# Editing a minibinder against a Marinomonas acetyltransferase

The target is a GCN5 family acetyltransferase from an unclassified Marinomonas.

Target sequence: MEIRKITEIRSDVQHLLNESDLYMQALYPDESNHMETQSTLLNDSTDLIGIFLEDELAAIGAVKRFKSKDSYGEIKRIYVPEKQRGKGLSKVIMSHLHQFLIQDGIPIARLETGIYQPEAIGLYKSLGYRECEPFGEYQLDPLSIFMVKTLTK

Starting binder: GLSEEEKKAIVKFLIKLGRALQILLQALERSGEDYEELMEEVAAMIDAVLEAIAIVSGKAPPYEEYRKLQQ

In silico complex, binder last:
Amino acid sequence: MEIRKITEIRSDVQHLLNESDLYMQALYPDESNHMETQSTLLNDSTDLIGIFLEDELAAIGAVKRFKSKDSYGEIKRIYVPEKQRGKGLSKVIMSHLHQFLIQDGIPIARLETGIYQPEAIGLYKSLGYRECEPFGEYQLDPLSIFMVKTLTK
Amino acid sequence: GLSEEEKKAIVKFLIKLGRALQILLQALERSGEDYEELMEEVAAMIDAVLEAIAIVSGKAPPYEEYRKLQQ
Repeated sequence: MEIRKITEIRSDVQHLLNESDLYMQALYPDESNHMETQSTLLNDSTDLIGIFLEDELAAIGAVKRFKSKDSYGEIKRIYVPEKQRGKGLSKVIMSHLHQFLIQDGIPIARLETGIYQPEAIGLYKSLGYRECEPFGEYQLDPLSIFMVKTLTK
Repeated sequence: GLSEEEKKAIVKFLIKLGRALQILLQALERSGEDYEELMEEVAAMIDAVLEAIAIVSGKAPPYEEYRKLQQ
């Protein structure tokens, strides 16, 4: 298992992002899709990482930093293709993203997920996330769940 | 049948309605008063809005299969 920071979107990363987009588009109307697109995943505020199993990309995830008086990181783009599920890869991705925030002195991780993803919600709760009010530019949406975790070293 | 434009308008309205109901639910919770029955009705209305969104948009798992996965 190798974890790498992704600094350019090659065809394997592009395929997983496209699969993730299609998965979300099947579950949620466009009116509830949130703004972060593929084009911002490599900007200065964002770390995108992948897990490689025997040189095959098996999972991706990102964190976007919001630095202010009350800094936080937003976990985004967690995706594990169906054939790679059941190996704990989402937990590994989350652990690394949290470490990036801890190393930057950012003590809060937040995320938005959808109500039709009960396995993701269960994972986040098992990692110590709790439901919270919308953050940043998010507004309440009956299809969205917002969650927060205070990070400890 | 409804046009794609009409479906999008209805979904947009339903999302706004669901948001307003969530705001109401939060206000009832924060009041400190015992509004248990009203809160249950508002929560049921949010569920009905979600069902309507799924029907109009066609973009959710069938409710029965989703409910089974929740259990």

All structures and binding effects here come from computer predictions, not laboratory measurements.

## Trial 1: Ile15→Val, Gly18→Ile, Pro61→Met

As far as binding goes, Ile15→Val, Gly18→Ile and Pro61→Met together are predicted to be very detrimental. In the starting binder, Ile15 rests against target Glu31, Gly18 grazes target Pro142, and Pro61 sits on target Tyr116. The variant cannot be placed reliably. Isoleucine may crowd the space that glycine leaves open, but no edit can be singled out.

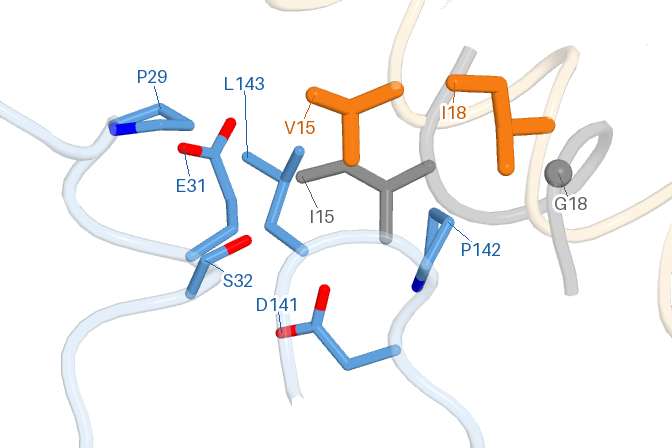
Ile15→Val and Gly18→Ile near target Glu31 and Pro142, with old side chains gray, new ones orange and target residues blue. In every panel, a dashed line is a polar contact in that particular model; some don't hold up in repeat predictions, and the text doesn't count them.

## Trial 2: Arg30→His, Leu50→Asp, Lys59→Leu

The binding outlook for Arg30→His, Leu50→Asp and Lys59→Leu is likely strongly negative, with no dependable modelled complex. Binder Arg30 originally forms a salt bridge with target Glu133, Leu50 contacts target Ile115, Pro142 and Leu143, and Lys59 hydrogen-bonds to the target's Gln25 backbone. Histidine is shorter and mostly uncharged, aspartate brings charge to a greasy patch, and leucine's side chain cannot hydrogen-bond. Any of these could hurt.

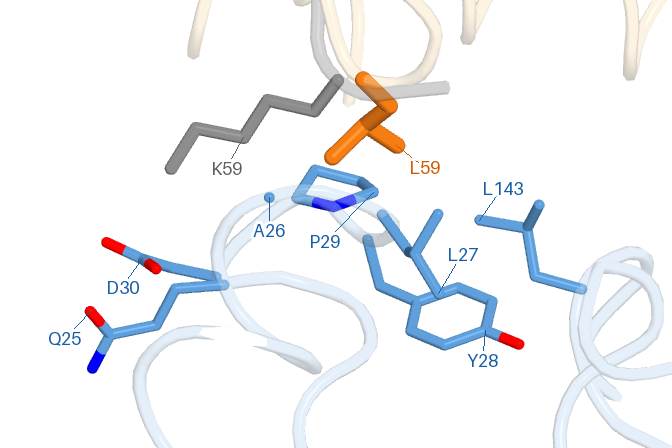
Lys59→Leu near target Gln25 through Pro29, with the variant laid onto the earlier pose.

## Trial 3: Lys8→Arg, Ile46→Met, Ala60→Leu

Our model estimates that Lys8→Arg, Ile46→Met and Ala60→Leu diminish binding. Arg8 only brushes target Glu31, as lysine does. Met46 and Leu60 turn glancing contacts into packing on target Pro142 and Leu27, respectively. Target Tyr116 trades binder Pro61 for Tyr63. These contacts do not explain the decline.

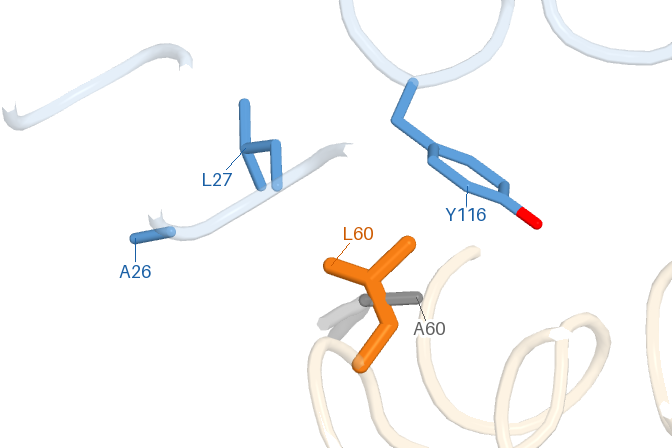
Ala60→Leu beside target Ala26, Leu27 and Tyr116.

## Trial 4: Ser57→Phe, Tyr66→Phe, Gln70→Ile

Seemingly, the variant with Ser57→Phe, Tyr66→Phe and Gln70→Ile has much lower predicted affinity than the running best. Binder Ser57 lies just within reach of target Pro29, while the other two positions, in helix 3, have no consistent target partner. All three become more hydrophobic, and no trustworthy pose emerges. A large ring at 57 may not fit, though that is a guess.

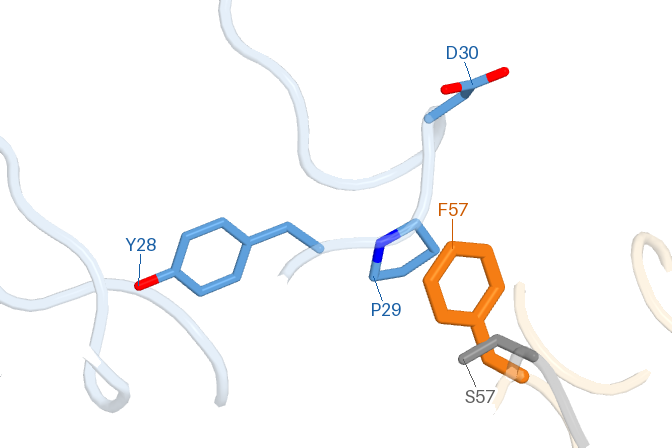
Ser57→Phe near target Tyr28, Pro29 and Asp30, with the variant laid onto the earlier pose.

## Trial 5: Ile53→Lys, Ser57→Glu, Tyr66→Asn

For binding, Ile53→Lys, Ser57→Glu and Tyr66→Asn are computed to be highly detrimental, leaving the binder's placement uncertain. Binder Ile53 normally lies against target Pro29, with Ser57 close by. Long, charged side chains at both helix 2 positions probably suit that nonpolar ring poorly, although the effect of Asn66 cannot be separated from theirs.

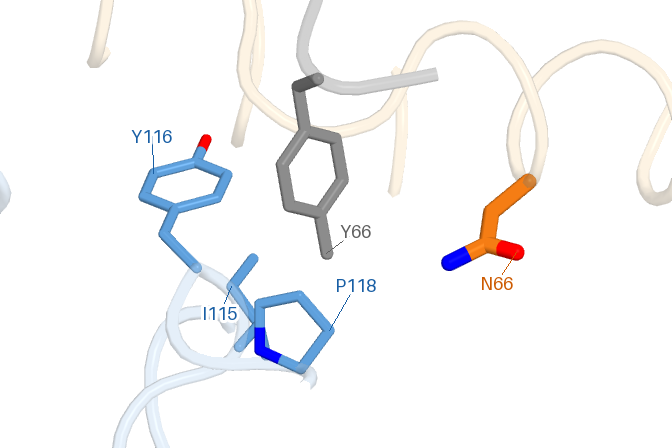
Tyr66→Asn near target Ile115, Tyr116 and Pro118, with the variant laid onto the earlier pose.

## Trial 6: Glu64→Tyr

The predicted binding outlook for Glu64→Tyr is positive. The glutamate in helix 3 has no stable partner, whereas tyrosine settles onto target Ile115 and Tyr116. An aromatic ring plausibly covers this hydrophobic loop better than a carboxylate can. Binder Val11 also gains target Glu31 and Ile53 gains target Leu143, while Lys59 releases target Tyr28. The edit joins the running best.

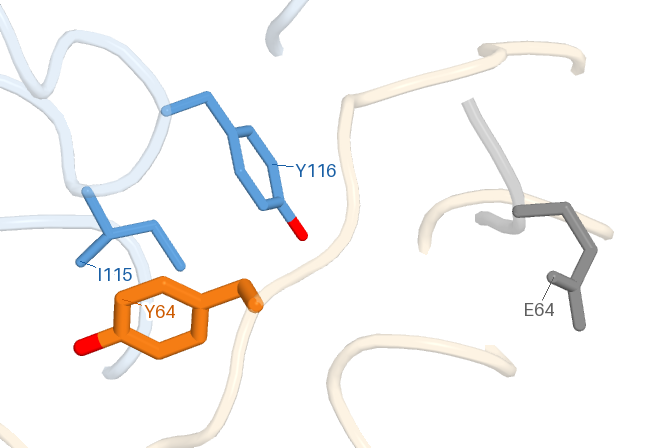
Glu64→Tyr beside target Ile115 and Tyr116, with the old binder laid onto the new pose.

## Trial 7: Pro62→Leu

Our model estimates that Pro62→Leu weakens binding. In the running best, this proline leans on target Tyr116, but leucine finds no lasting contact. Binder Tyr64 also loses target Ile115, and Ile53 loses target Leu143. Proline constrains the backbone, so replacing it in this setting may shift how helix 3 meets the target.

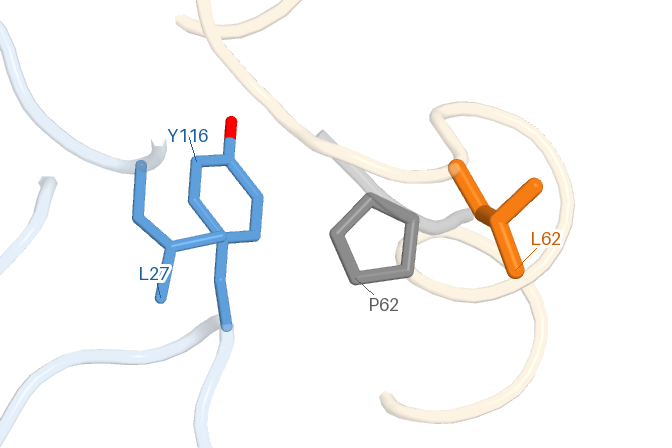
Pro62→Leu near target Leu27 and Tyr116.

## Trial 8: Ile15→Val, Pro62→Leu, Glu65→Tyr

With Ile15→Val, Pro62→Leu and Glu65→Tyr, predicted affinity appears far below that of the running best. Val15 only skims target Glu31 and nearby residues, Leu62 gives up target Tyr116, and position 65 remains unengaged. Binder Gln22 also slips off target Leu140. Extra packing by Lys59 on target Gln25 and Ala26 apparently cannot compensate.

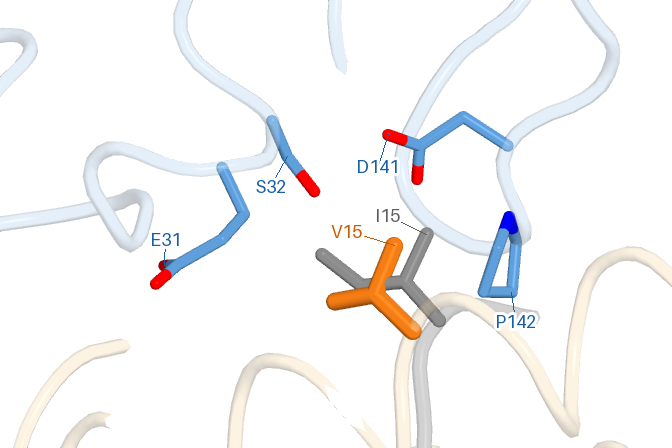
Ile15→Val among target Glu31, Ser32, Asp141 and Pro142.

## Trial 9: Pro62→Leu, Arg67→Asn, Gln70→Phe

As far as binding goes, Pro62→Leu, Arg67→Asn and Gln70→Phe are expected to be detrimental. Positions 67 and 70 make no regular target contact before or after. Leu62 again forfeits target Tyr116, Tyr64 loses target Ile115, and Lys59 loses target Leu27. The pattern resembles Pro62→Leu alone, suggesting that the other edits offer no rescue.

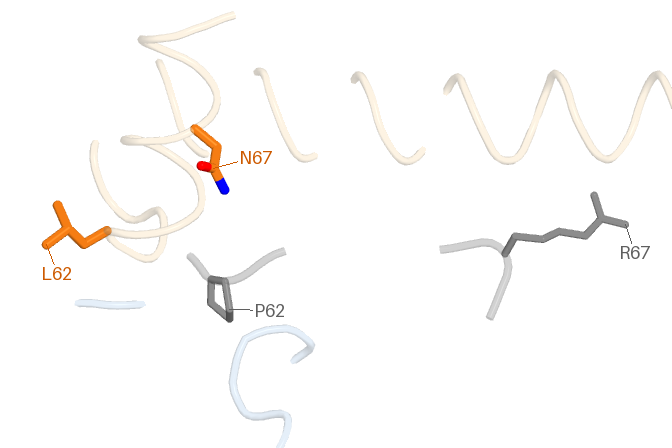
Pro62→Leu and Arg67→Asn, with the old binder laid onto the new pose and no target residue close enough to draw.

## Trial 10: Leu50→Val, Lys59→Gln, Pro62→Leu

For Leu50→Val, Lys59→Gln and Pro62→Leu, the modelled binding outlook is positive. The smaller Val50 keeps target Pro142 and Leu143 but releases Ile115. At binder position 59, the hydrogen bond moves from the target's Gln25 backbone to that of Ala26. Leu62 now reaches target Leu27 and Tyr116.

Helix 3 changes its grip: Tyr66 engages target Ile115 and Tyr116 and Leu69 engages target Pro118, while Pro61 and Tyr64 each lose packing. Since Pro62→Leu alone is predicted to hurt, its neighbors probably change what leucine can do, perhaps by making room for the helix. All three edits are carried forward.

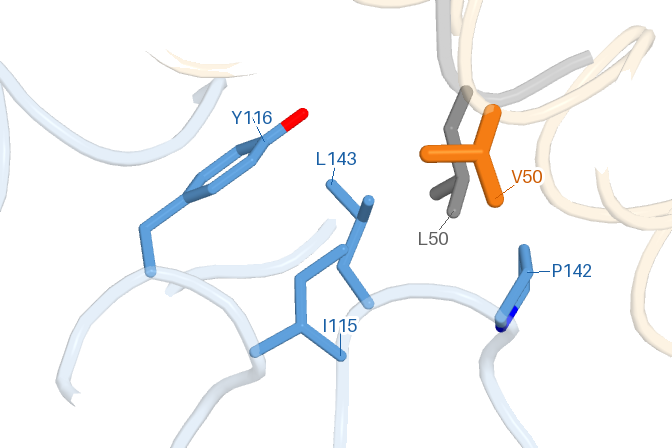
Leu50→Val near target Ile115, Tyr116, Pro142 and Leu143.

## Trial 11: Lys12→Arg, Gln22→Thr, Gln59→Val

Our model estimates that Lys12→Arg, Gln22→Thr and Gln59→Val sharply reduce binding. Arg12 makes fuller contact with target Glu31. Thr22 keeps target Leu140 but loses Pro142 and the hydrogen bond to the Asp141 backbone. Val59 exchanges its hydrogen bond for packing along target Leu27 to Pro29, while binder Leu62 and Tyr66 lose contacts. The glutamines' length and amide groups may be hard to replace.

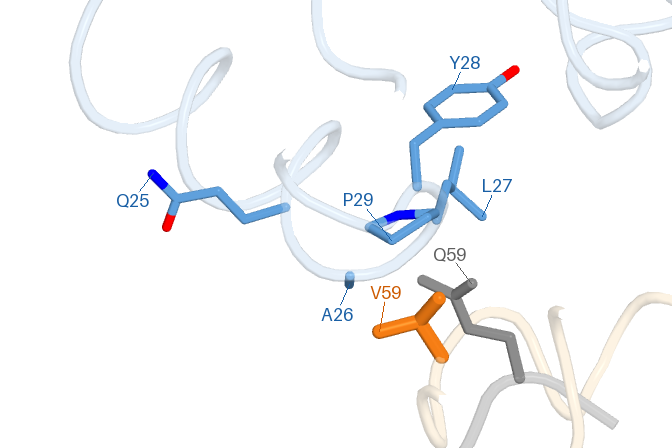
Gln59→Val alongside target Gln25 through Pro29.

## Trial 12: Gln22→Glu

Seemingly, the Gln22→Glu variant's computed affinity is much lower than the running best's. Glutamate retains target Leu140 and the Asp141 backbone hydrogen bond but, like threonine, loses Pro142. Farther away, binder Leu62 and Tyr66 come off target Tyr116. Glutamate is nearly the same shape as glutamine, so negative charge beside the target's acidic Asp141 is a plausible culprit.

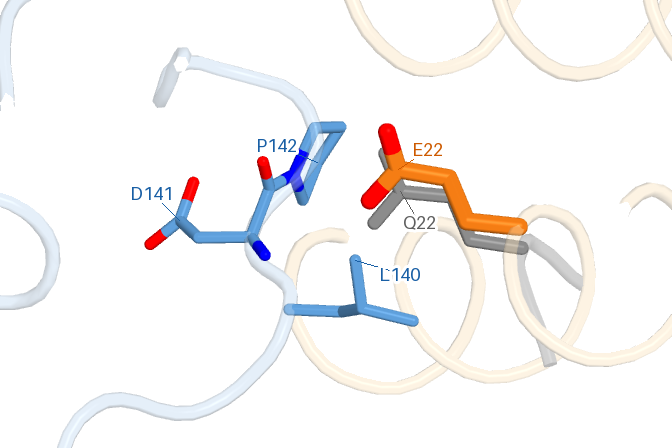
Gln22→Glu beside target Leu140, Asp141 and Pro142.

## Trial 13: Val11→Thr

For binding, Val11→Thr is predicted to be roughly neutral. Both side chains rest on target Pro29. Threonine keeps valine's branched shape while swapping a methyl for a hydroxyl, suggesting that this helix 1 position tolerates some polarity. The running best keeps valine.

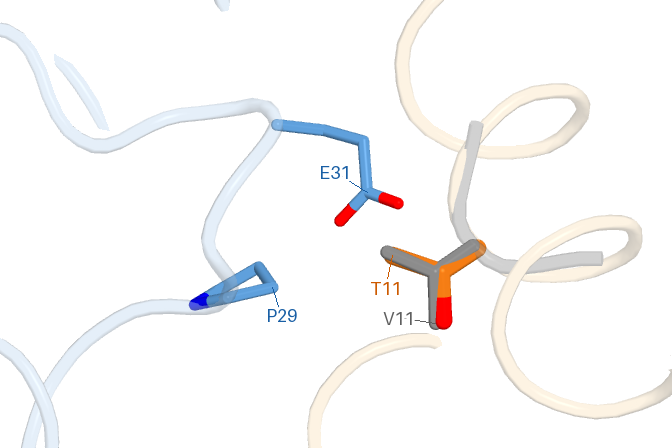
Val11→Thr near target Pro29 and Glu31.

## Trial 14: Gln26→Arg, Val50→Ile, Gln59→Lys

The binding outlook for Gln26→Arg, Val50→Ile and Gln59→Lys is computed to be negative. Binder Arg26 turns faint contacts into a salt bridge with target Glu133 and packing on Leu140. Ile50 reaches target Ile115, and Lys59 returns to the target's Gln25 backbone. However, Leu62 loses target Leu27 and Tyr116, and Tyr66 loses Ile115. Moving back toward the starting side chains at 50 and 59 may unseat helix 3, outweighing the salt bridge.

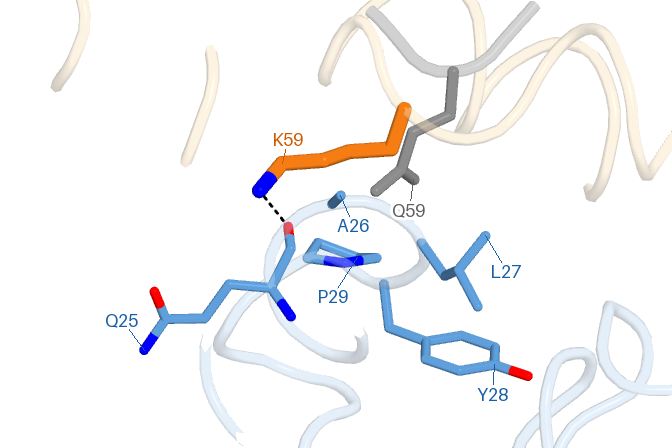
Gln59→Lys alongside target Gln25 through Pro29.

## Trial 15: Leu69→Val

Our model estimates that Leu69→Val greatly diminishes binding. Leucine, near the binder's end, sits against target Pro118. The shorter valine merely grazes target Lys125 and Glu131. Binder Gln59 loses its hydrogen bond and Leu62 its packing, so leucine's reach and stronger helix preference may steady all of helix 3.

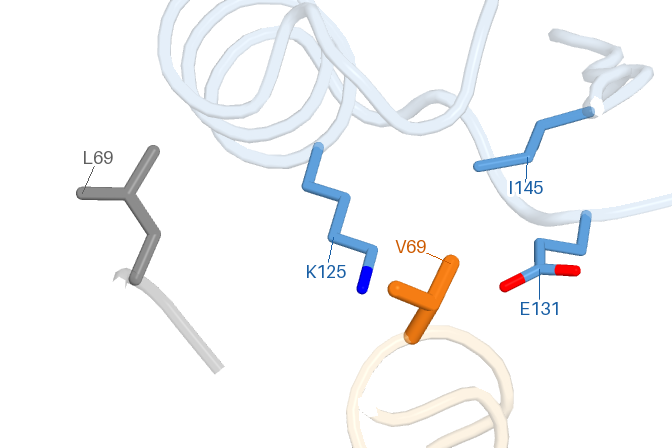
Leu69→Val near target Lys125, Glu131 and Ile145, with the old binder laid onto the new pose.

## Trial 16: Ile23→Val

The Ile23→Val variant's predicted affinity seems about the same as that of the running best. Either side chain only brushes target Leu140, so the extra carbon probably contributes little. Isoleucine stays.

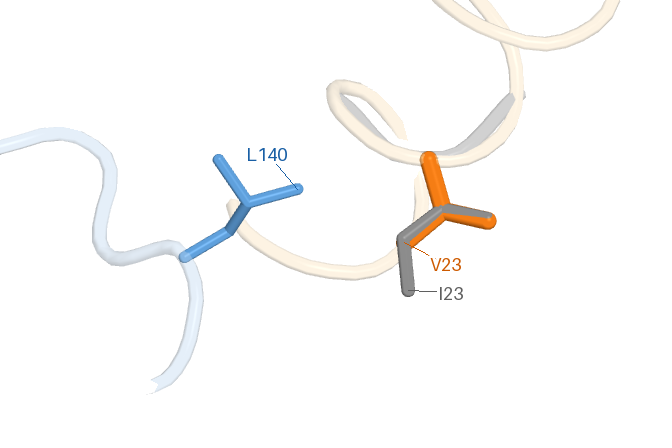
Ile23→Val near target Leu140.

## Trial 17: Ile15→Val

As far as binding goes, Ile15→Val is predicted to be beneficial. Position 15 switches from target Glu31 to Pro142, a more natural partner for a nonpolar side chain, and binder Lys12 takes over Glu31. Ile53 gains target Leu143 and Ala54 gains target Tyr116, although Val50, Leu62 and Tyr66 each give up some packing.

This edit also appears in trials 1 and 8, whose poor outcomes may therefore reflect the accompanying edits or the earlier binder. Here it is kept.

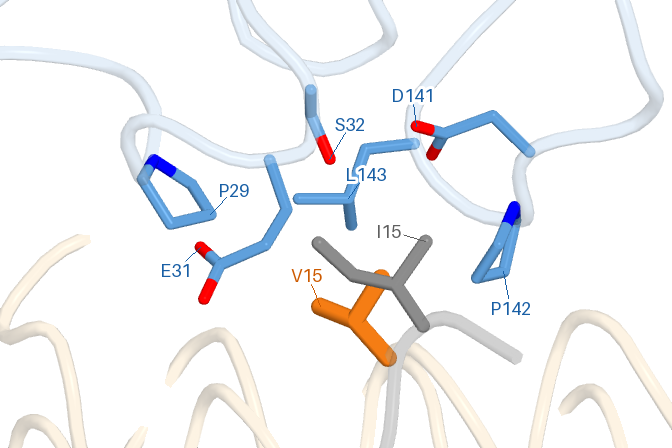
Ile15→Val near target Glu31, Pro142 and Leu143.

## Trial 18: Arg19→Gln, Ala54→Ile, Glu65→Lys

For Arg19→Gln, Ala54→Ile and Glu65→Lys, the predicted binding outlook is strongly negative, and no credible pose is found. In the running best, Arg19 hydrogen-bonds to target Gln139 and the Leu140 backbone, Ala54 touches target Tyr116, and Glu65 rests on target Pro118. Shortening the arginine, crowding the alanine's site or reversing the charge could each contribute.

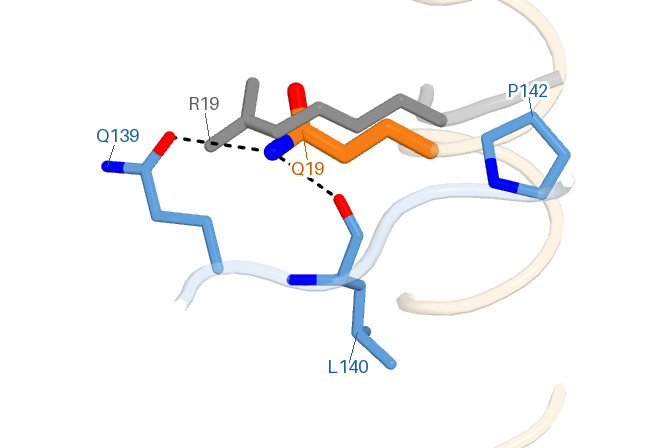
Arg19→Gln near target Gln139, Leu140 and Pro142.

## What this target wants

The best design comes from trial 17 and carries Ile15→Val, Leu50→Val, Lys59→Gln, Pro62→Leu and Glu64→Tyr. It is predicted to bind far better than the start, with a confidently modelled interface.

Final binder: GLSEEEKKAIVKFLVKLGRALQILLQALERSGEDYEELMEEVAAMIDAVVEAIAIVSGQAPLYYEYRKLQQ

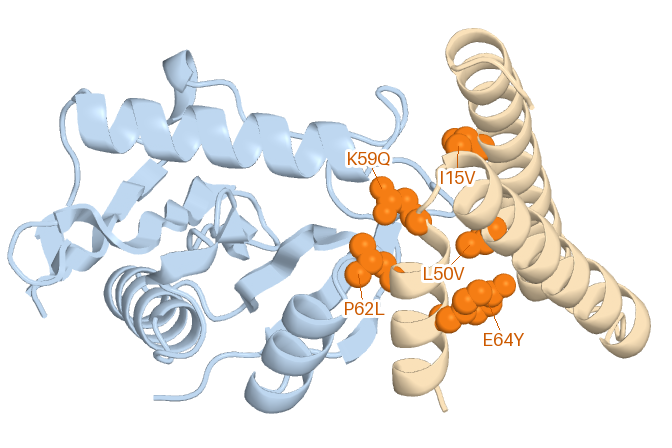
The final complex, with the target pale blue, the binder pale orange and changed side chains as orange spheres.

On helix 1, the predictions favor long polar side chains: Arg19 and neutral Gln22 along the target's Gln139 to Pro142 loop, Arg30 opposite target Glu133, and Lys12 beside target Glu31. Positions 11 and 23 tolerate conservative swaps.

In the middle, they favor compact nonpolar residues, with Val15 and Val50 on target Pro142, Ile53 on target Leu143, and Ala54 on target Tyr116.

On helix 3, they favor Gln59 bonding to the target's Ala26 backbone, followed by leucines and aromatics. Leu62, Tyr63, Tyr66 and Leu69 cover the target patch around Ile115, Tyr116, Pro118 and Ile121, while Gln70 hydrogen-bonds to target Lys125 and Glu131. Tyr64 helps when introduced but is not a main contact in the final model.

The predictions argue against negative charge at 22, a shorter side chain at 69, and Leu62 without Val50 and Gln59. Charge at 50 or 53 and bulk at 18, 54 or 57 also look risky, though these appear only in combinations. Added contacts tend not to pay when helix 3 loses its hold.